How can a small helical protein grip a surface made mostly of loops, where nonpolar side chains lie among charges of both signs? That is the problem this site on a phage tail protein from Erysipelotrichales poses for a 63-residue minibinder.

Target sequence: MNIEYIVKLDGRILPHVTACTSGINDLVSDKSGRITASGKMVRYMIDRIPSLKLEFAVMPQEEMQPLLESLAKPSFEVEWFVPELGVYKKQQFYCGEHVPKIKSTSPLLYDAMSIELIPYEGSKGW

Starting binder: SSFPEKLYSEFQQFNAKMFESQVDEIEELGKNTGDEKLVEKLYQIAIEFDKKSKDEFLRVLEQ

The predicted pose of the binder on its target:
Amino acid sequence: MNIEYIVKLDGRILPHVTACTSGINDLVSDKSGRITASGKMVRYMIDRIPSLKLEFAVMPQEEMQPLLESLAKPSFEVEWFVPELGVYKKQQFYCGEHVPKIKSTSPLLYDAMSIELIPYEGSKGW
Amino acid sequence: SSFPEKLYSEFQQFNAKMFESQVDEIEELGKNTGDEKLVEKLYQIAIEFDKKSKDEFLRVLEQ
């Protein structure tokens, strides 16, 4: 199976992306637990929460600035490939942390950076 | 889609890795020689090449 792009942000293929880590975390109720009488685990599933991490290569200021402006928005659409489903999904995310690190001041260059994207909503039962 | 997104995405990934490799090699050269002015010039050349390569690749794709 072939895919055409790693990730899109607001419908655009992002430059300088070197990796996209896609994961799914189960959100379970606090009522979940192991039944003492049988030893059986009971999990009350609430939702599945996507987890995204993007890695970016070294880049100059001219590329970093529009990226950071996009990530600073309260919300943006991310389209990514979900390995568990074998398809792309689109959801609204915000960036949890974006801490660019200066590698050179003359010319201005930034080190490779990793960001975490946090979904506003869960999978809605995909 | 008529735009070749797969080819564009593959170029962007390749270009990002090439640029990072060039920057890493320039950094190592700086450590080995101590010539900070040379390093600054080579970084500037790498940035200019990266920009020209992206611009030309996009221009060719849009023909």

All structures and outcomes here are computed, and only experiments could establish whether they hold. Substitutions are always in the binder, each made on the best design so far.

## Position 16

What happens if we change alanine 16 to histidine, in helix 1?

Result: A large predicted loss. Ala16 rests against target His16, and the variant has no reliable bound arrangement. A ring may not fit where a methyl group does.

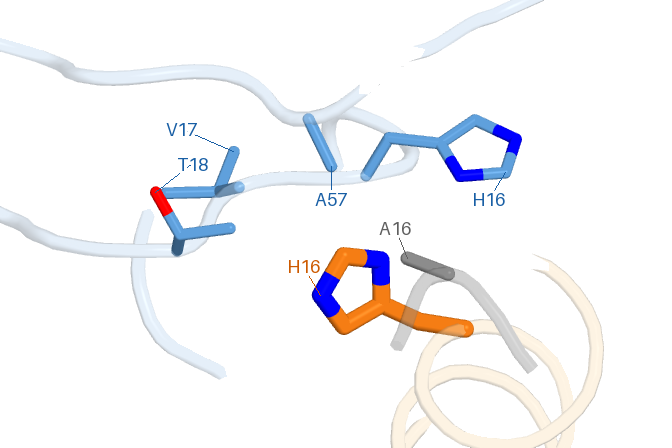
Alanine 16 (gray) to histidine (orange), with target His16, Val17, Thr18 and Ala57 in blue. In every panel, a dashed line is a polar contact in that particular model; some don't hold up in repeat predictions, and the text doesn't count them.

## Position 2

What about serine 2 to arginine, in the opening loop?

Result: The substitution is predicted to be neutral. Neither side chain has a lasting contact with the target, which probably explains the indifference. Serine stays.

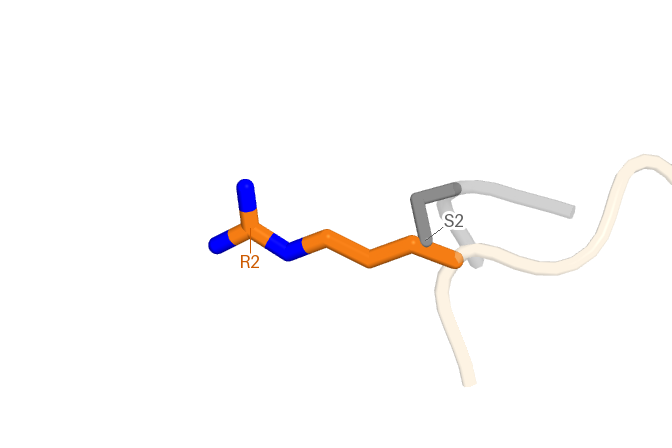
Serine 2 to arginine, with no target residue near enough to draw.

## Position 20

How does glutamate 20 to methionine fare in helix 1?

Result: Predicted affinity is about unchanged. Both side chains lie against target Ala57 and Val58, suggesting that this contact does not need a charge. Glutamate is kept.

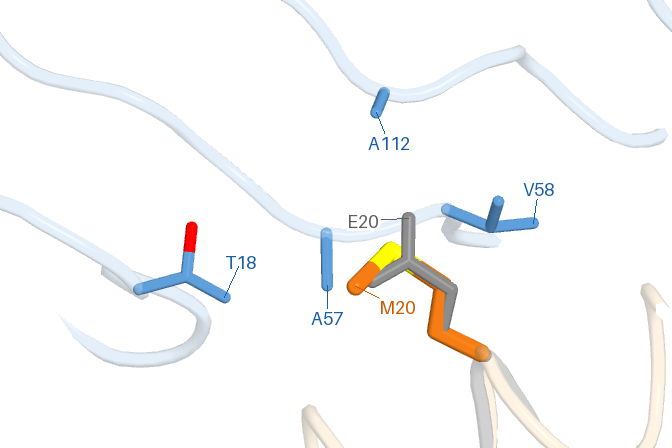
Glutamate 20 to methionine, beside target Thr18, Ala57, Val58 and Ala112.

## Position 43

In helix 2, what follows from changing tyrosine 43 to leucine?

Result: Predicted affinity rises, and Leu43 is carried forward. Leucine gives up tyrosine's contact with target Ser104 but keeps Pro107 and Leu109. Elsewhere, binder Phe19 reaches target His16, binder Glu20 hydrogen-bonds to the target's Val58 backbone, and binder Glu27 settles against target Lys103. The smaller nonpolar side chain may let helix 1 sit more snugly.

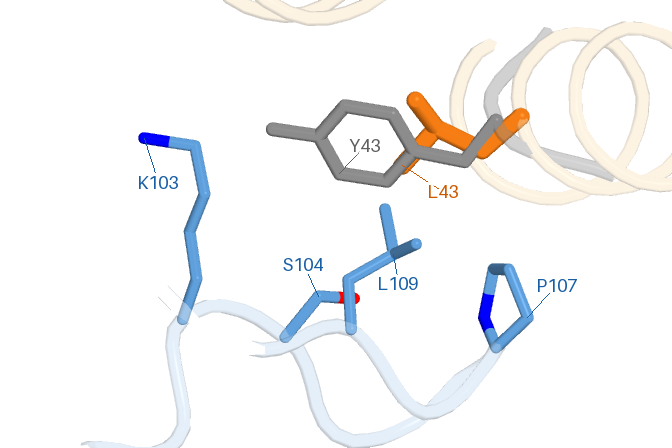
Tyrosine 43 to leucine, beside target Lys103, Ser104, Pro107 and Leu109.

## Position 6

Does lysine 6 to arginine, in helix 1, make a difference?

Result: It is predicted to be deleterious. Both residues are positive and both touch target Glu4, so the contacts do not explain the loss.

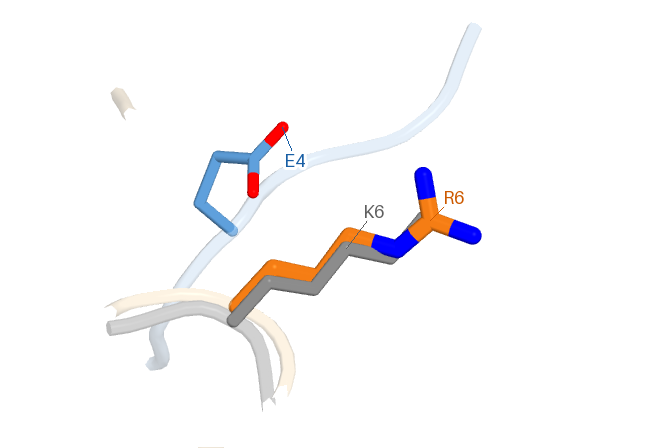
Lysine 6 to arginine, next to target Glu4.

## Position 54

And the same exchange in helix 2, lysine 54 to arginine?

Result: Predicted affinity falls. Arginine keeps the salt bridge to target Glu63 but loses lysine's hydrogen bond and packing with target His16. Binder Phe19 also parts from target His16 and Met59, so the broader charged group may disturb nearby packing.

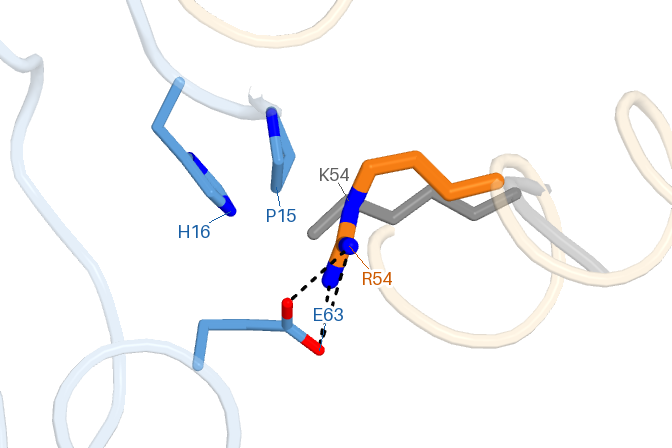
Lysine 54 to arginine, with target Pro15, His16 and Glu63.

## Positions 40 and 54

What if helix 2 takes both glutamate 40 to lysine and lysine 54 to glutamine?

Result: The pair is predicted to be tolerated, without a gain, and is not kept. Position 40 still touches target Ser106 and adds a hydrogen bond to it. Gln54 only grazes target Pro15, His16 and Glu63, forfeiting lysine's hydrogen bond and salt bridge. The effects may cancel, or both may be small.

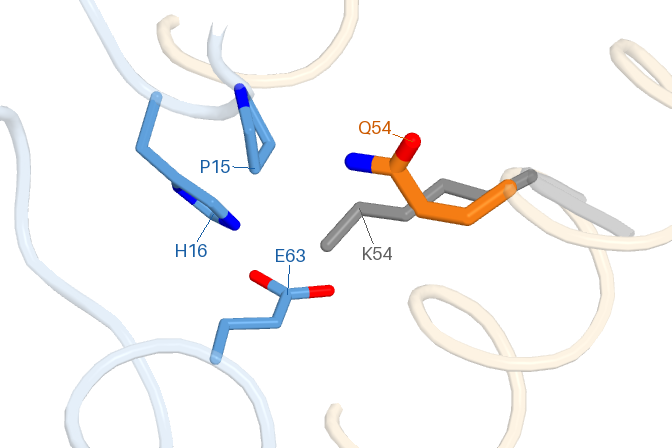
Lysine 54 to glutamine, with target Pro15, His16 and Glu63.

## Position 27

What does glutamate 27 to glutamine do in helix 1?

Result: It brings a predicted gain, and Gln27 joins Leu43 in the best design so far. Glutamate forms a salt bridge with target Lys103, whereas glutamine stays against that lysine and hydrogen-bonds to its side chain and backbone. An amide can donate as well as accept hydrogen bonds, which may suit this loop better than a charge.

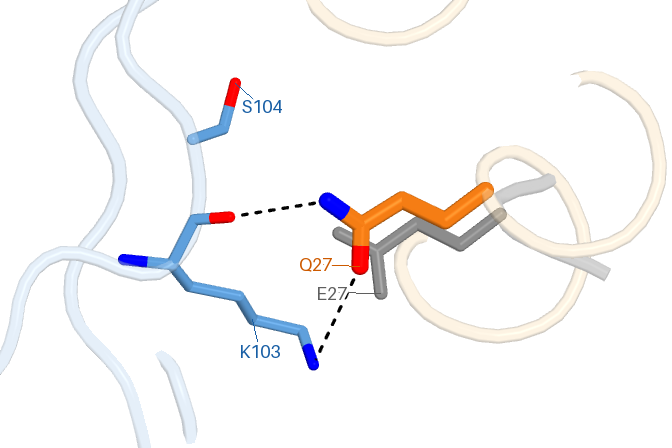
Glutamate 27 to glutamine, beside target Lys103 and Ser104.

## Position 6 again

How does helix 1 take lysine 6 to phenylalanine?

Result: Predicted affinity falls sharply. The ring still touches target Glu4 but offers that acid no positive charge, and binder Glu5 loses contact with target Ile13. Both may contribute, although the arginine variant suggests that charge alone is not enough.

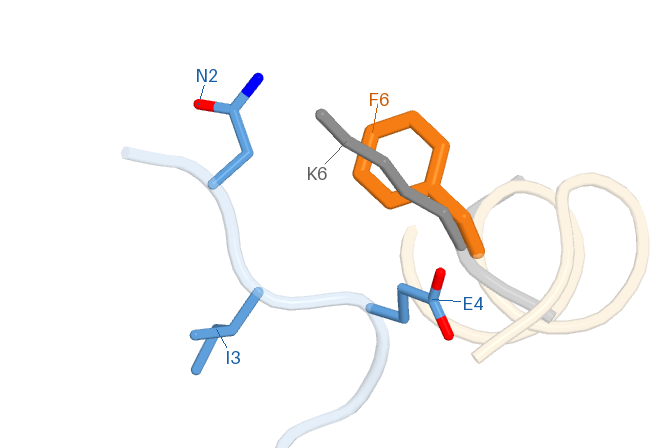
Lysine 6 to phenylalanine, near target Asn2, Ile3 and Glu4.

## Positions 5 and 47

What comes of glutamate 5 to aspartate in helix 1, with isoleucine 47 to leucine in helix 2?

Result: A predicted loss. Asp5 keeps the salt bridge to target Lys8 and the contact with Ile13, but no longer reaches target Tyr5. Leu47 holds target Pro60 and Pro107 but loses Leu109, while binder Phe19 leaves target His16, Met59 and Pro60. Length and branching appear to matter, though neither substitution can be singled out.

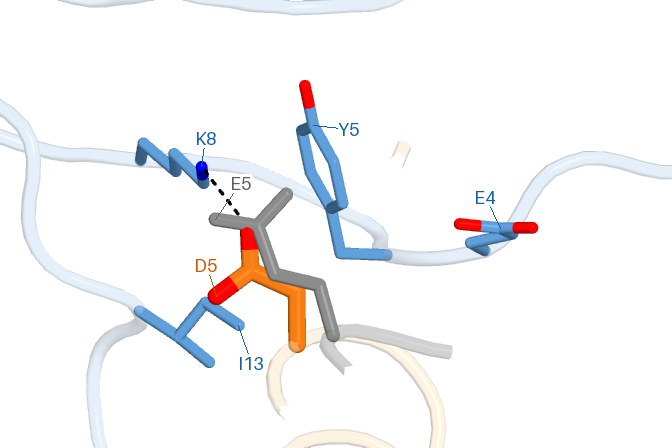
Glutamate 5 to aspartate, with target Glu4, Tyr5, Lys8 and Ile13.

## Positions 9 and 16

What if helix 1 carries serine 9 to tyrosine together with alanine 16 to histidine?

Result: The pair is predicted to be severely damaging. Ser9 lies against target Tyr5 and Ile13, and Ala16 against target His16, but the variant cannot be placed reliably. The histidine already gave a large predicted loss alone, so we learn little about the tyrosine.

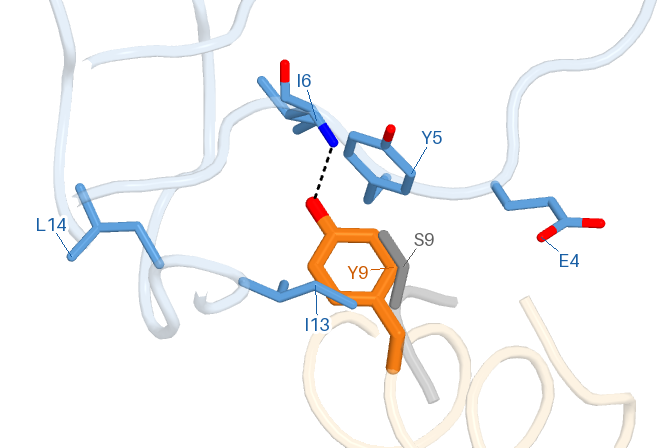
Serine 9 to tyrosine, among target Glu4, Tyr5, Ile6, Ile13 and Leu14.

## Positions 12 and 44

How about glutamine 12 to leucine in helix 1, plus glutamine 44 to arginine in helix 2?

Result: The pair is predicted to be beneficial, and both are carried forward. Leu12 keeps glutamine's contact with target Pro15 and adds target Ile13, a natural nonpolar partner. Where Gln44 merely brushes target Pro107, Arg44 rests on it and hydrogen-bonds to target Ser106, as binder Glu40 now does too. Either substitution, or both, could be responsible.

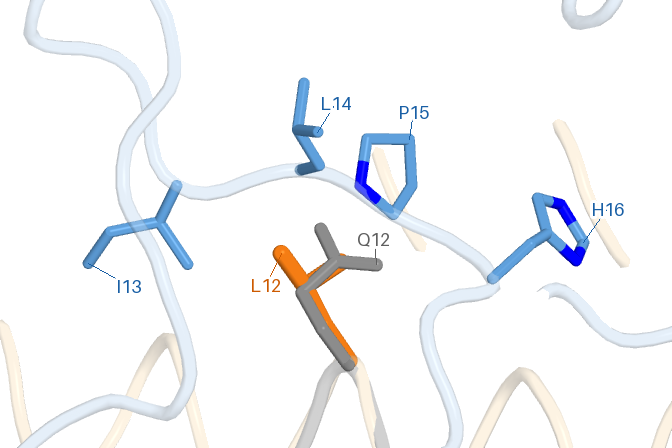
Glutamine 12 to leucine, beside target Ile13, Leu14, Pro15 and His16.

## Positions 16 and 44

What should we expect from alanine 16 to isoleucine in helix 1, with arginine 44 to lysine in helix 2?

Result: A large predicted loss. Ile16 reaches beyond target His16 to Thr18 and Ala57, but binder Leu12, Gln13 and Phe19 lose target Ile13, Ile6 and His16, respectively. Lys44 keeps target Pro107 without arginine's hydrogen bond to Ser106. Crowding at position 16 would fit the histidine variants, but the lysine may contribute too.

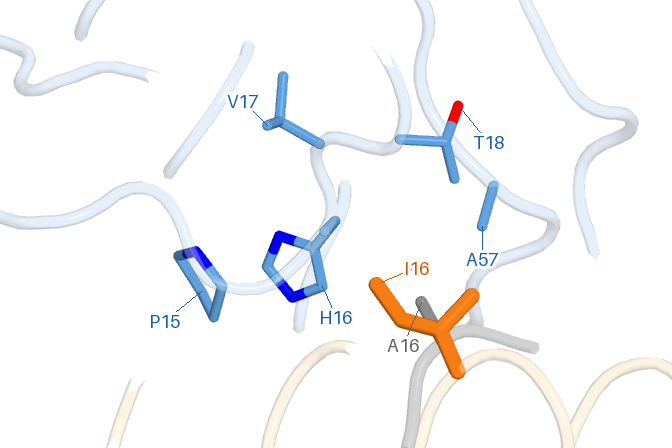
Alanine 16 to isoleucine, with target Pro15, His16, Val17, Thr18 and Ala57.

## Positions 12 and 13

Within helix 1, what do leucine 12 to serine and glutamine 13 to tyrosine do together?

Result: Predicted affinity falls steeply. Leucine's packing against target Ile13 and Pro15 gives way to glancing contact with Pro15 and His16, while position 13 shifts from target Ile6 to Thr18. Binder Phe19 and Ile47 also shed contacts, suggesting that the pair loosens nonpolar packing more widely.

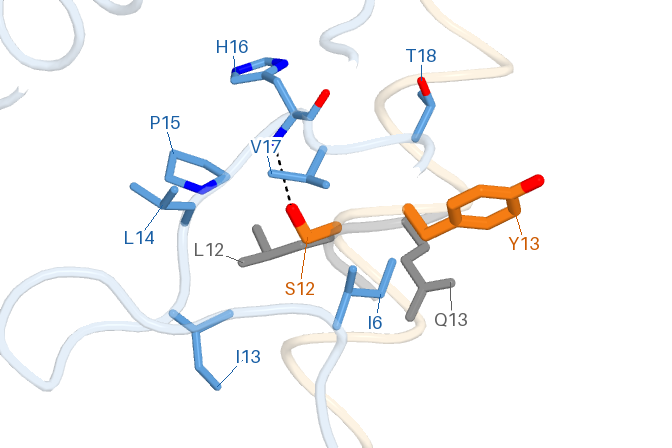
Leucine 12 to serine and glutamine 13 to tyrosine, with target residues including Ile6, Ile13, Pro15 and Thr18.

## Position 12

And leucine 12 to proline, alone in helix 1?

Result: It is predicted to be strongly deleterious. The leucine that covers target Ile13 and Pro15 is gone, and no dependable bound structure emerges. Proline lacks a backbone amide hydrogen and probably distorts the helix.

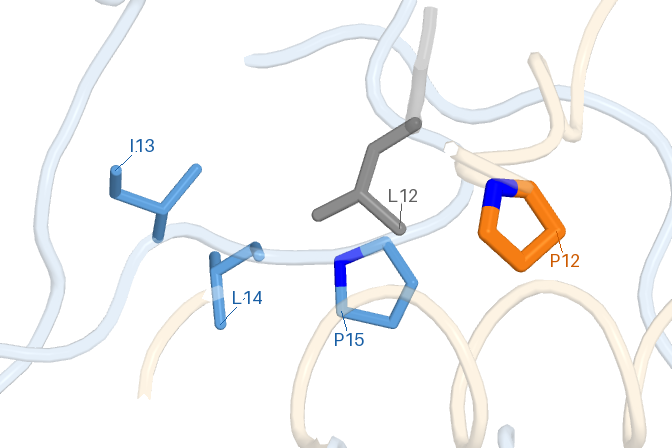
Leucine 12 to proline, overlaid on the earlier design's pose beside target Ile13, Leu14 and Pro15.

## Positions 51 and 54

What happens in helix 2 with lysine 51 to isoleucine and lysine 54 to tyrosine?

Result: The predicted loss is large. Lys51 lies against target Glu62, and Lys54 bonds with target His16 and Glu63, but the variant's placement is uncertain. Removing both positive charges beside an acidic patch is a plausible cause, as is the added bulk.

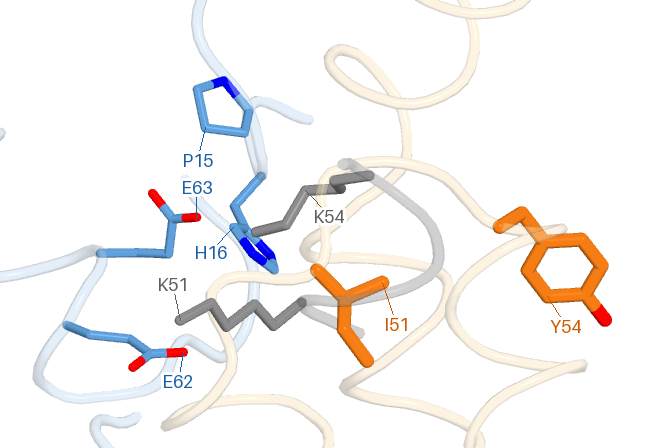
Lysine 54 to tyrosine and lysine 51 to isoleucine, overlaid on the earlier design's pose near target Pro15, His16, Glu62 and Glu63.

## What does this target want?

The best design overall carries Leu12, Gln27, Leu43 and Arg44. It shows a large predicted gain over the start and has a confidently modelled interface.

Final binder: SSFPEKLYSEFLQFNAKMFESQVDEIQELGKNTGDEKLVEKLLRIAIEFDKKSKDEFLRVLEQ

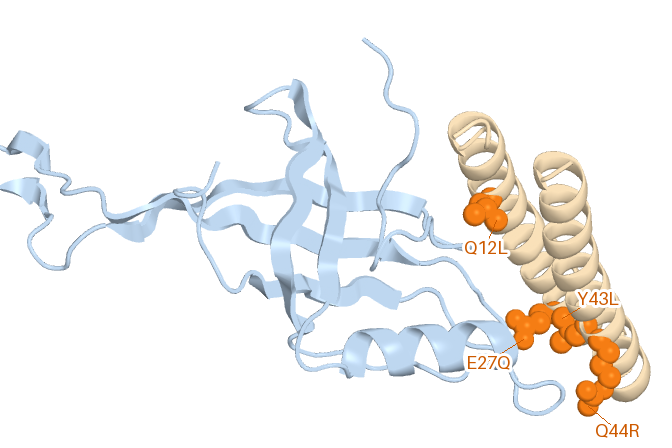
The final complex, with the target pale blue, the binder pale orange and the side chains that differ from the start as orange spheres.

The predictions favor a nonpolar center. Binder Phe19, Val23, Leu43 and Ile47 together cover target Val58, Met59, Pro60, Pro107 and Leu109, although positions 19 and 23 are untested. Alongside, they favor leucine at binder position 12, over target Ile13 and Pro15, and a small side chain at position 16, against target His16.

Around that center, they favor matched polar groups: a neutral amide at binder position 27 for target Lys103, arginine at 44 for target Ser106 and Pro107, and lysine at 6 beside target Glu4. The predicted gain from Arg44 and Leu12 belongs to them as a pair. Binder Lys51 and Lys54 face target Glu62 and Glu63, though glutamine at 54 is predicted to be tolerated alongside Lys40.

The predictions argue against bulk at binder position 16, proline at 12, arginine at 6 or 54, phenylalanine at 6, and replacing both Lys51 and Lys54 with large uncharged residues. At this site, the shape of a side chain appears to matter as well as its charge.